# Tuning a nanobody against an aspartate aminotransferase family protein

The target is an aspartate aminotransferase family protein from Actinomycetota, possibly a single domain of it.

Target sequence: MEQTLAVAAGAEEAIGRLDYVEMVRPRQLSVVTFRRIGWTPQEYQEWSESLLRAHFAFVTPTRHGEETVARFAIVNPRTTREDIVAILETMA

Starting nanobody, numbered sequentially rather than by an antibody scheme: QVQLVESGGGLVQAGGSLRLSCAASGSSLSRYIMGWYRQAPGKQRELVAAINIHGSTNYADSVKGRFTLSRDNAKNTVYLQMNSLKPEDTAVYYCNVFRRREYWGQGTQVTVSS

Folding the sequences together gives this model.
Amino acid sequence: MEQTLAVAAGAEEAIGRLDYVEMVRPRQLSVVTFRRIGWTPQEYQEWSESLLRAHFAFVTPTRHGEETVARFAIVNPRTTREDIVAILETMA
Amino acid sequence: QVQLVESGGGLVQAGGSLRLSCAASGSSLSRYIMGWYRQAPGKQRELVAAINIHGSTNYADSVKGRFTLSRDNAKNTVYLQMNSLKPEDTAVYYCNVFRRREYWGQGTQVTVSS
């Protein structure tokens, strides 16, 4: 709810501080769409599967036009900013 | 880039303990998601325990309370302390690390006799 929007705003801020990721478009409520600079669709897929296998996150790559990009949809009120930062660090 | 060496496996009687080690070279593990997986004959590889860079851990329900995952960043090593071992814990145990891509160890056999 408001906490999920605050976490999403924090995710947008964290992405802005990192040099290997960037926002694809401005945040839309709790949905954060961003890219890992230079990744192929296969790299997104391997990343997504590794997080799922370790039970750390369920993050599914999505399409933005013809590009594969990453998306956080922060709807679980238990998701923390630390969870988001940890996920972003796996992409470095 | 990253090479992983597992050790500590072996034969142990039920109720016993083993400590598995996974030492890394080529990169510091402090920025990796790390874990142990196991595969028994005829079964799919399954998560045993994983730890993220902030120390949050996940354990399979079947090992909770018996196994403890820890990390020693100074030695670039992750450990799996396995207590109260059961015959159903018999498997090849694999170390896995992930940052951007996965790296797997060669596996170490753990055999628990009844």
């Amino acid at each position: 709810m408001e906490q999920t929007l605050a976490v999403a705003a924090g995710a947008e801020e964290a992405i802005g501080r990192l040099d290997y990721v960037e926002m694809v478009r401005p945040r839309q409520l709790s949905v954060v769409t961003f890219r890992r600079i230079g990744w192929t669709p296969q790299e997104y897929q391997e990343w997504s599967e590794s997080l799922l296998r370790a039970h750390f996150a369920f993050v599914t790559p999505t399409r933005h036009g013809e590009e594969t990009v990453a998306r956080f949809a922060i709807v679980n009120p238990r998701t923390t900013r630390e969870d988001i930062v940890a996920i972003l660090e796996t992409m470095a | 880039q990253v090479q992983l060496v597992e050790s500590g496996g072996g034969l142990v009687q039920a109720g016993g303990s083993l400590r598995l080690s996974c030492a890394a070279s080529g990169s510091s593990l402090s920025r990796y998601i790390m874990g142990w997986y196991r595969q028994a004959p005829g079964k799919q590889r399954e998560l045993v325990a994983a730890i993220n860079i902030h120390g949050s851990t996940n354990y399979a329900d079947s090992v909770k309370g018996r196994f403890t995952l820890s990390r020693d960043n100074a030695k670039n090593t992750v450990y799996l302390q396995m207590n109260s071992l059961k015959p159903e814990d018999t498997a090849v145990y694999y170390c896995n690390v992930f940052r951007r891509r996965e790296y797997w160890g060669q596996g170490t056999q753990v055999t628990v006799s009844s």

Every structure and binding effect described here is computed, not measured.

## The three CDR loops

Trial 1 makes I33W in the nanobody's CDR1 and F98Y in CDR3. The starting design has no reliable placement on the target, so neither old residue has contacts to report. The predicted outcome, compared with the start, is a loss. The variant cannot be placed either, which leaves the cause unexplained. The start remains the working design, the best so far and the base for the next trial.

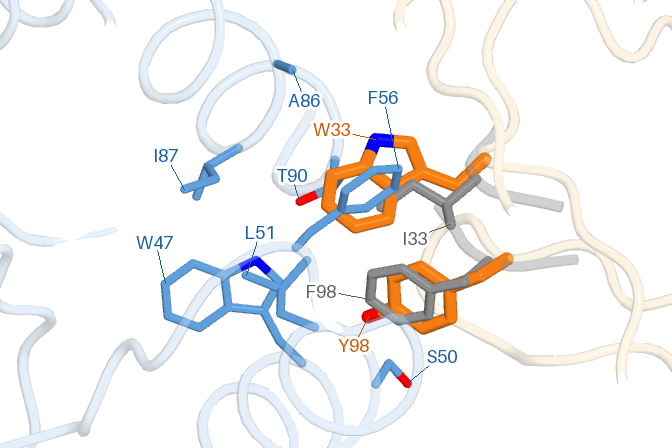
I33W and F98Y, with old side chains gray, new ones orange, and target residues, including W47, F56 and T90, blue. Only one of the repeated predictions is pictured each time, with dashes for its possible hydrogen bonds; only those that persist from model to model count as bonds in the text.

Trial 2 makes N52L and S56T in CDR2, again with no old contacts to go on. Predicted binding comes out far stronger than for the working design, and both mutations are kept. A defined complex appears: L52 nestles against target F56, D83, A86 and I87, while binder T56 touches target F56 and hydrogen-bonds to D83. Leucine plausibly suits this largely nonpolar patch better than a polar amide does, although the trial cannot divide the credit.

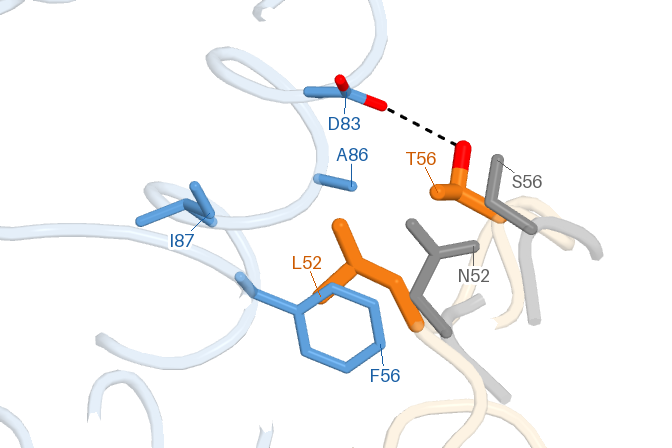
N52L and S56T beside target F56, D83, A86 and I87.

Trial 3 makes N96K and R100L in CDR3. N96 grazes target R53, and R100 forms a salt bridge with target E43 while lying near the like-charged R36. Relative to the working design, the pair is predicted to strongly disfavor complex formation, and it is dropped. No dependable binding geometry survives. A lysine near target R53 could be repelled, but its effect cannot be separated from that of R100L.

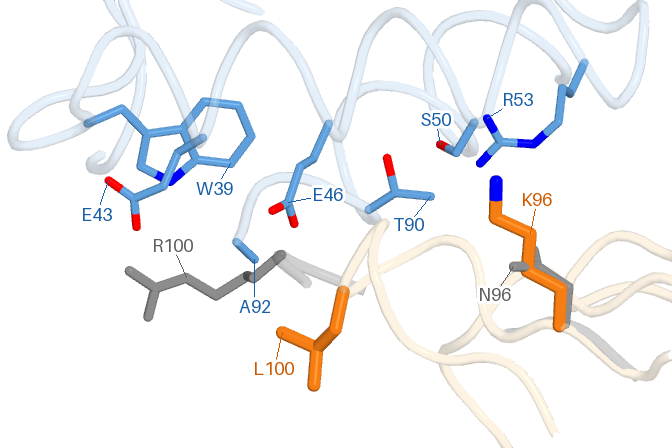
N96K and R100L laid onto the earlier design's pose, near target E43, R53 and T90.

## Around target A54, H55 and F56

Trial 4 makes I33L alone, where the isoleucine rests against target L51, F56 and T90. The computed outcome against the working design is a gain, so L33 carries forward. The leucine touches target A54 and F56. Binder N58 picks up contact with target H55, while binder A50 loses target F56. Since the two side chains are isomers, shape is the likely reason: moving the branch away from the backbone may let this face settle more comfortably.

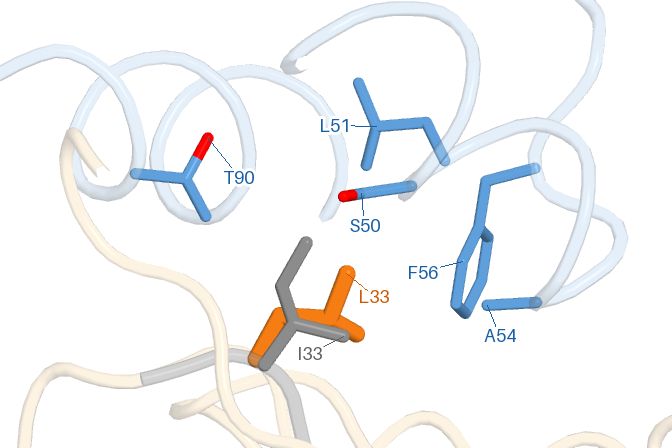
I33L among target S50, L51, A54, F56 and T90.

Trial 5 combines L33I, N58K and F98W. L33 touches target A54 and F56. N58 hydrogen-bonds to the backbone of target A54 and H55 and leans on H55 and F56. Binder F98 lies against target E46, W47, S50 and T90. Modelled binding comes out far weaker than for the working design, and the set is discarded. The nanobody can no longer be placed reliably. Besides undoing the previous gain, the set removes an amide suited to backbone hydrogen bonding and adds a ring that may be too large.

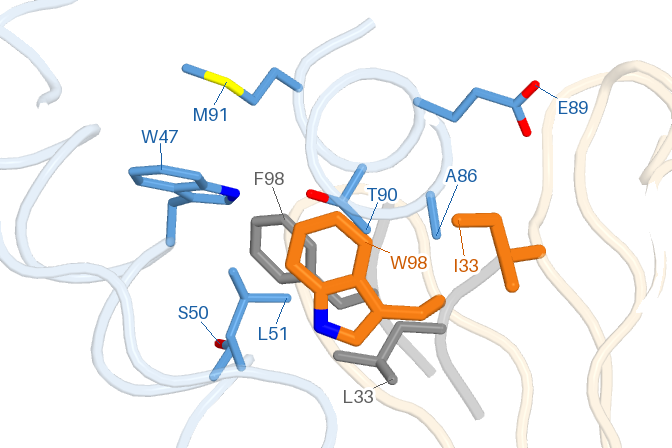
F98W and L33I with target W47, S50, L51 and T90.

## Target E89, T90 and the neighboring helix

Trial 6 makes R99K. The arginine forms both a salt bridge and a backbone hydrogen bond with target E89, and touches T90. Relative to the working design, lysine is predicted to disfavor complex formation, so R99 stays. K99 holds no lasting contact, and binder L52 and I53 lose packing around target A86, despite some new contacts elsewhere. Positive charge alone appears insufficient; arginine's reach and multiple hydrogen-bond donors probably matter.

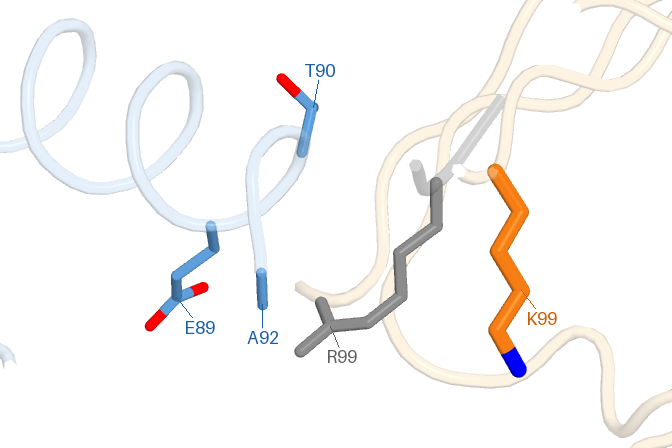
R99K near target E89, T90 and A92.

Trial 7 makes L33P and F98D, replacing the leucine on target A54 and F56 and the ring on target E46, W47, S50 and T90. The predicted outcome is a large loss, and the working design stands. There is no trustworthy complex to inspect. Proline could distort the backbone, and aspartate would put a negative charge near target E46 in place of a broad nonpolar surface.

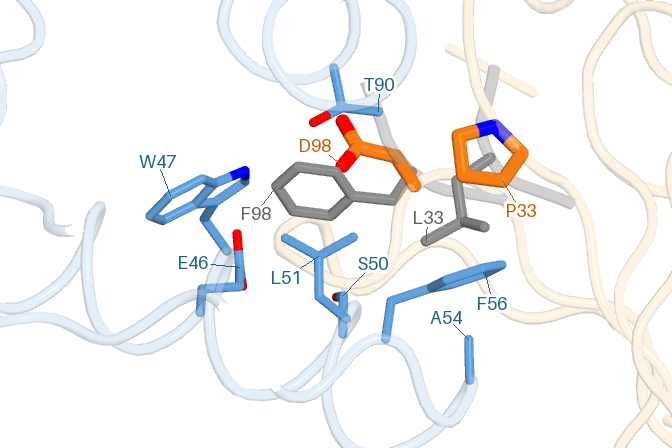
L33P and F98D laid onto the earlier design's pose, with target E46, W47, A54 and F56.

Trial 8 makes R31I in CDR1, where the arginine forms a salt bridge with target E89. Computed binding comes out about equal to the working design, which keeps R31. I31 finds no steady partner. Binder Y32 gains contact with target E89, T90 and A92, while binder L52 and I53 lose packing around target A86. Either this salt bridge is worth little, or the rearrangement offsets its removal.

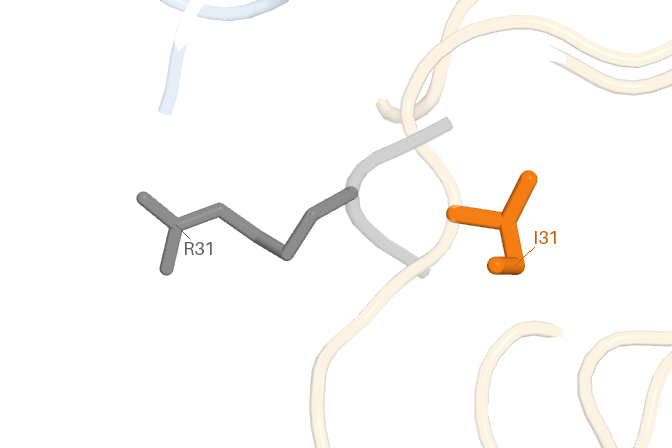
R31I with the old binder laid onto the new pose and no target residue close enough to draw.

## CDR2 and CDR3 along the target's E82 to T90 helix

Trial 9 makes L52V and F98N. L52 sits against target F56, A86 and I87, and F98 covers target E46, W47, S50 and T90. Relative to the working design, the pair is expected to strongly disfavor complex formation, and neither is kept. The variant has no credible placement. Shrinking two hydrophobic side chains together probably removes too much buried surface, though their shares are unknown.

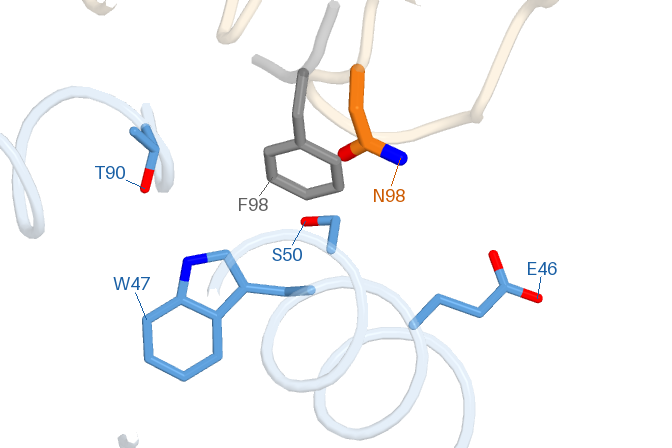
F98N beside target E46, W47, S50 and T90.

Trial 10 makes L52Y and I53H. L52 has the contacts just described, and binder I53 touches target A86 and E89. The modelled outcome is a large loss, leaving the working design unchanged. Y52 reaches target F56, A86 and E89 but not I87, and H53 retains only target E89. CDR3 gains some contacts, but binder H54 loses its packing on target E82 and its hydrogen bond to D83, and the binder's R31 salt bridge breaks. The bulkier rings may push CDR2 out of position.

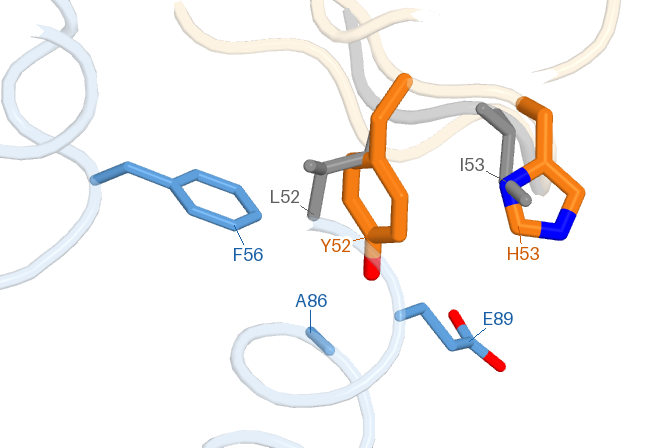
L52Y and I53H with target F56, A86 and E89, the old binder laid onto the new pose.

Trial 11 makes R99G and R100D. R99 holds target E89 and T90, while R100 shares a backbone-to-backbone hydrogen bond with target T90 and sits near target R36. Predicted binding comes out far weaker than for the working design, and the pair is rejected. G99 only brushes target T90, D100 has no persistent contact, and CDR1 and CDR2 lose contacts too. Given trial 6, losing R99 is a likely contributor, although the aspartate may add to the damage.

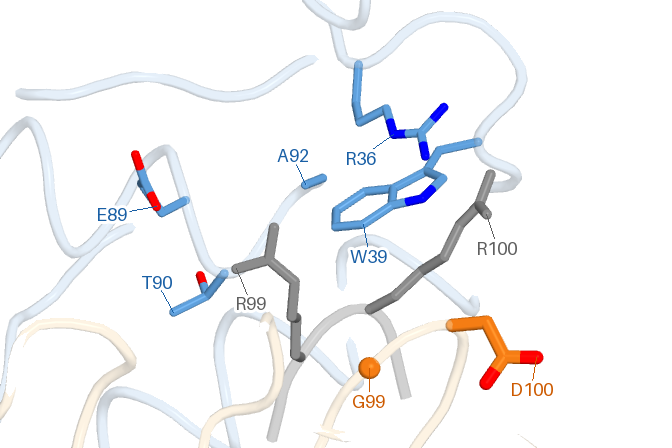
R99G and R100D near target R36, W39, E89 and T90.

Trial 12 makes H54S and R100G. Binder H54 touches target E82, D83 and A86 and hydrogen-bonds to D83. R100 still bonds to the target's T90 backbone, close to R36. Relative to the working design, the pair is predicted to favor complex formation, and both are adopted. S54 keeps the target E82 contact and D83 hydrogen bond, G100 keeps the backbone bond, and binder L52 regains target D83, though binder L33 loses target A54. Smaller residues seem to preserve the useful bonds while removing repulsion from target R36, but neither mutation is tested alone.

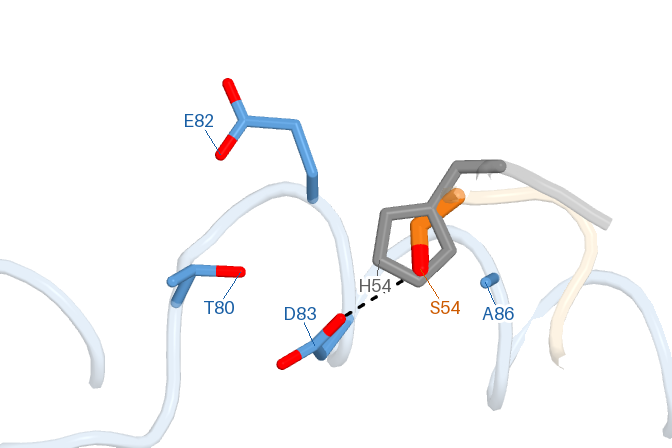
H54S beside target T80, E82, D83 and A86.

## CDR1 and CDR2 around target F56 and D83

Trial 13 makes M34V and T56S. M34 has no regular target contact, while binder T56 touches and hydrogen-bonds to target D83. The computed outcome is a wash, so the working design stays as it is. V34 likewise has no steady contact, S56 retains the hydrogen bond, and binder L33 regains target A54. This suggests that the hydroxyl matters more than the methyl at binder position 56, and that N52L may have done most of the work in trial 2.

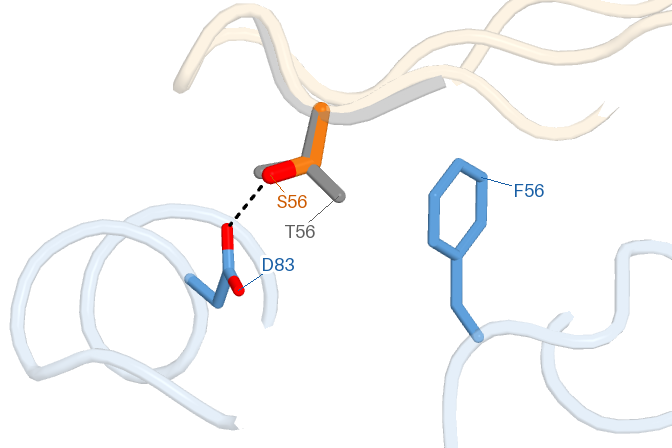
T56S next to target F56 and D83.

Trial 14 makes L29I, R31L and I53S. L29 has no stable contact, R31 pairs with target E89, and binder I53 touches target A86 and E89. Predicted binding comes out stronger than for the working design, and all three carry forward. I29 still has no steady partner, L31 lies against target E89, and S53 just skims target A86. Binder L33 gains target L51 and A54, and R99 adds packing against target E89, while F98 loses target T90. The benefit may come from a resettling of the whole face, with no single mutation clearly responsible.

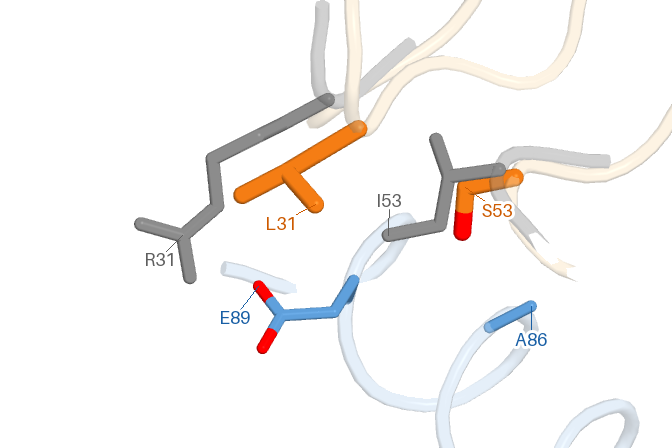
I53S and R31L with target A86 and E89.

Trial 15 makes L52I and S54D. L52 contacts target F56, D83, A86 and I87, while binder S54 touches target E82 and hydrogen-bonds to D83. Relative to the working design, the pair is predicted to disfavor complex formation, and it is set aside. I52 meets target F56, A86 and T90, D54 only grazes target E82 and A86, and binder T56 also loses its hydrogen bond to target D83. Aspartate is probably repelled by the two target acids, and isoleucine's branching may fit less well.

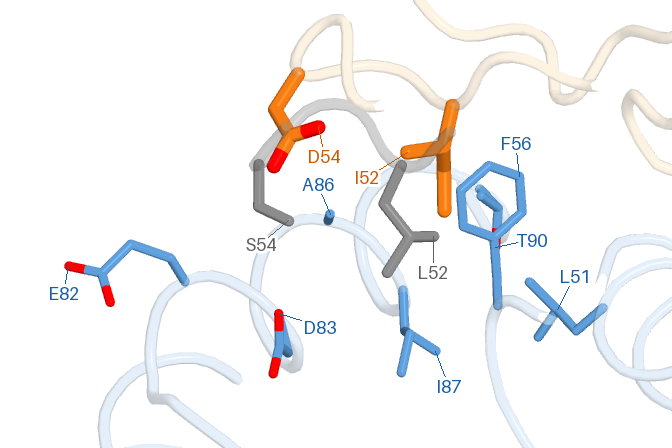
L52I and S54D among target F56, E82, D83, A86 and I87.

Trial 16 makes L33H, S54I and N58P. L33 now touches target S50, L51, A54 and F56. Binder S54 bonds to target D83, and N58 to the backbone of target A54 and H55. The predicted outcome against the working design is a large loss, and none is kept. No convincing complex remains. Any of the three could contribute, since one puts a polar ring on a mostly nonpolar patch and the others remove hydrogen-bonding side chains.

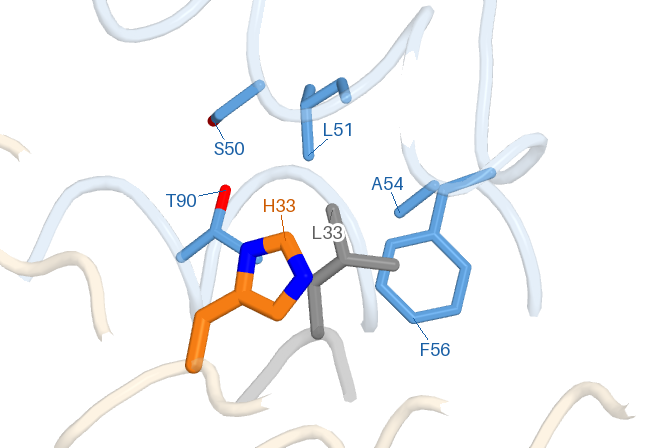
L33H near target S50, L51, A54, F56 and T90.

## The whole interface

The best design carries L29I, R31L, I33L, N52L, I53S, H54S, S56T and R100G. It is predicted to bind far better than the start, with a confidently modelled interface.

Final sequence: QVQLVESGGGLVQAGGSLRLSCAASGSSISLYLMGWYRQAPGKQRELVAAILSSGTTNYADSVKGRFTLSRDNAKNTVYLQMNSLKPEDTAVYYCNVFRGREYWGQGTQVTVSS

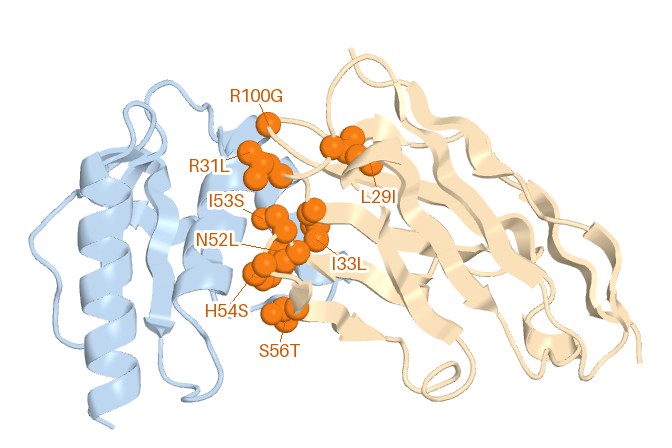
The final complex, with the target pale blue, the binder pale orange, and side chains that differ from the start as orange spheres.

The predictions favor leucines at binder positions 33 and 52, both against target F56, and phenylalanine at 98 against target E46, W47 and S50. Around these, they favor arginine at 99 for target E89, small hydroxyl side chains at 54 and 56 for target D83, and asparagine at 58 for the backbone of target A54 and H55. Glycine suffices at binder position 100, which bonds through its backbone, and position 31 needs no charge. In the final model, binder Y37 and E102 also engage target R53, and binder L47 rests on target A54 and H55, though no trial tests these.

The predictions argue against lysine at binder position 99 and prefer leucine to isoleucine at 33. They also disfavor designs that replace F98 or N58, put rings at 33 or 52, or bring an acid up to target E82 and D83, but those warnings rest on combined mutations and are less certain for any one position.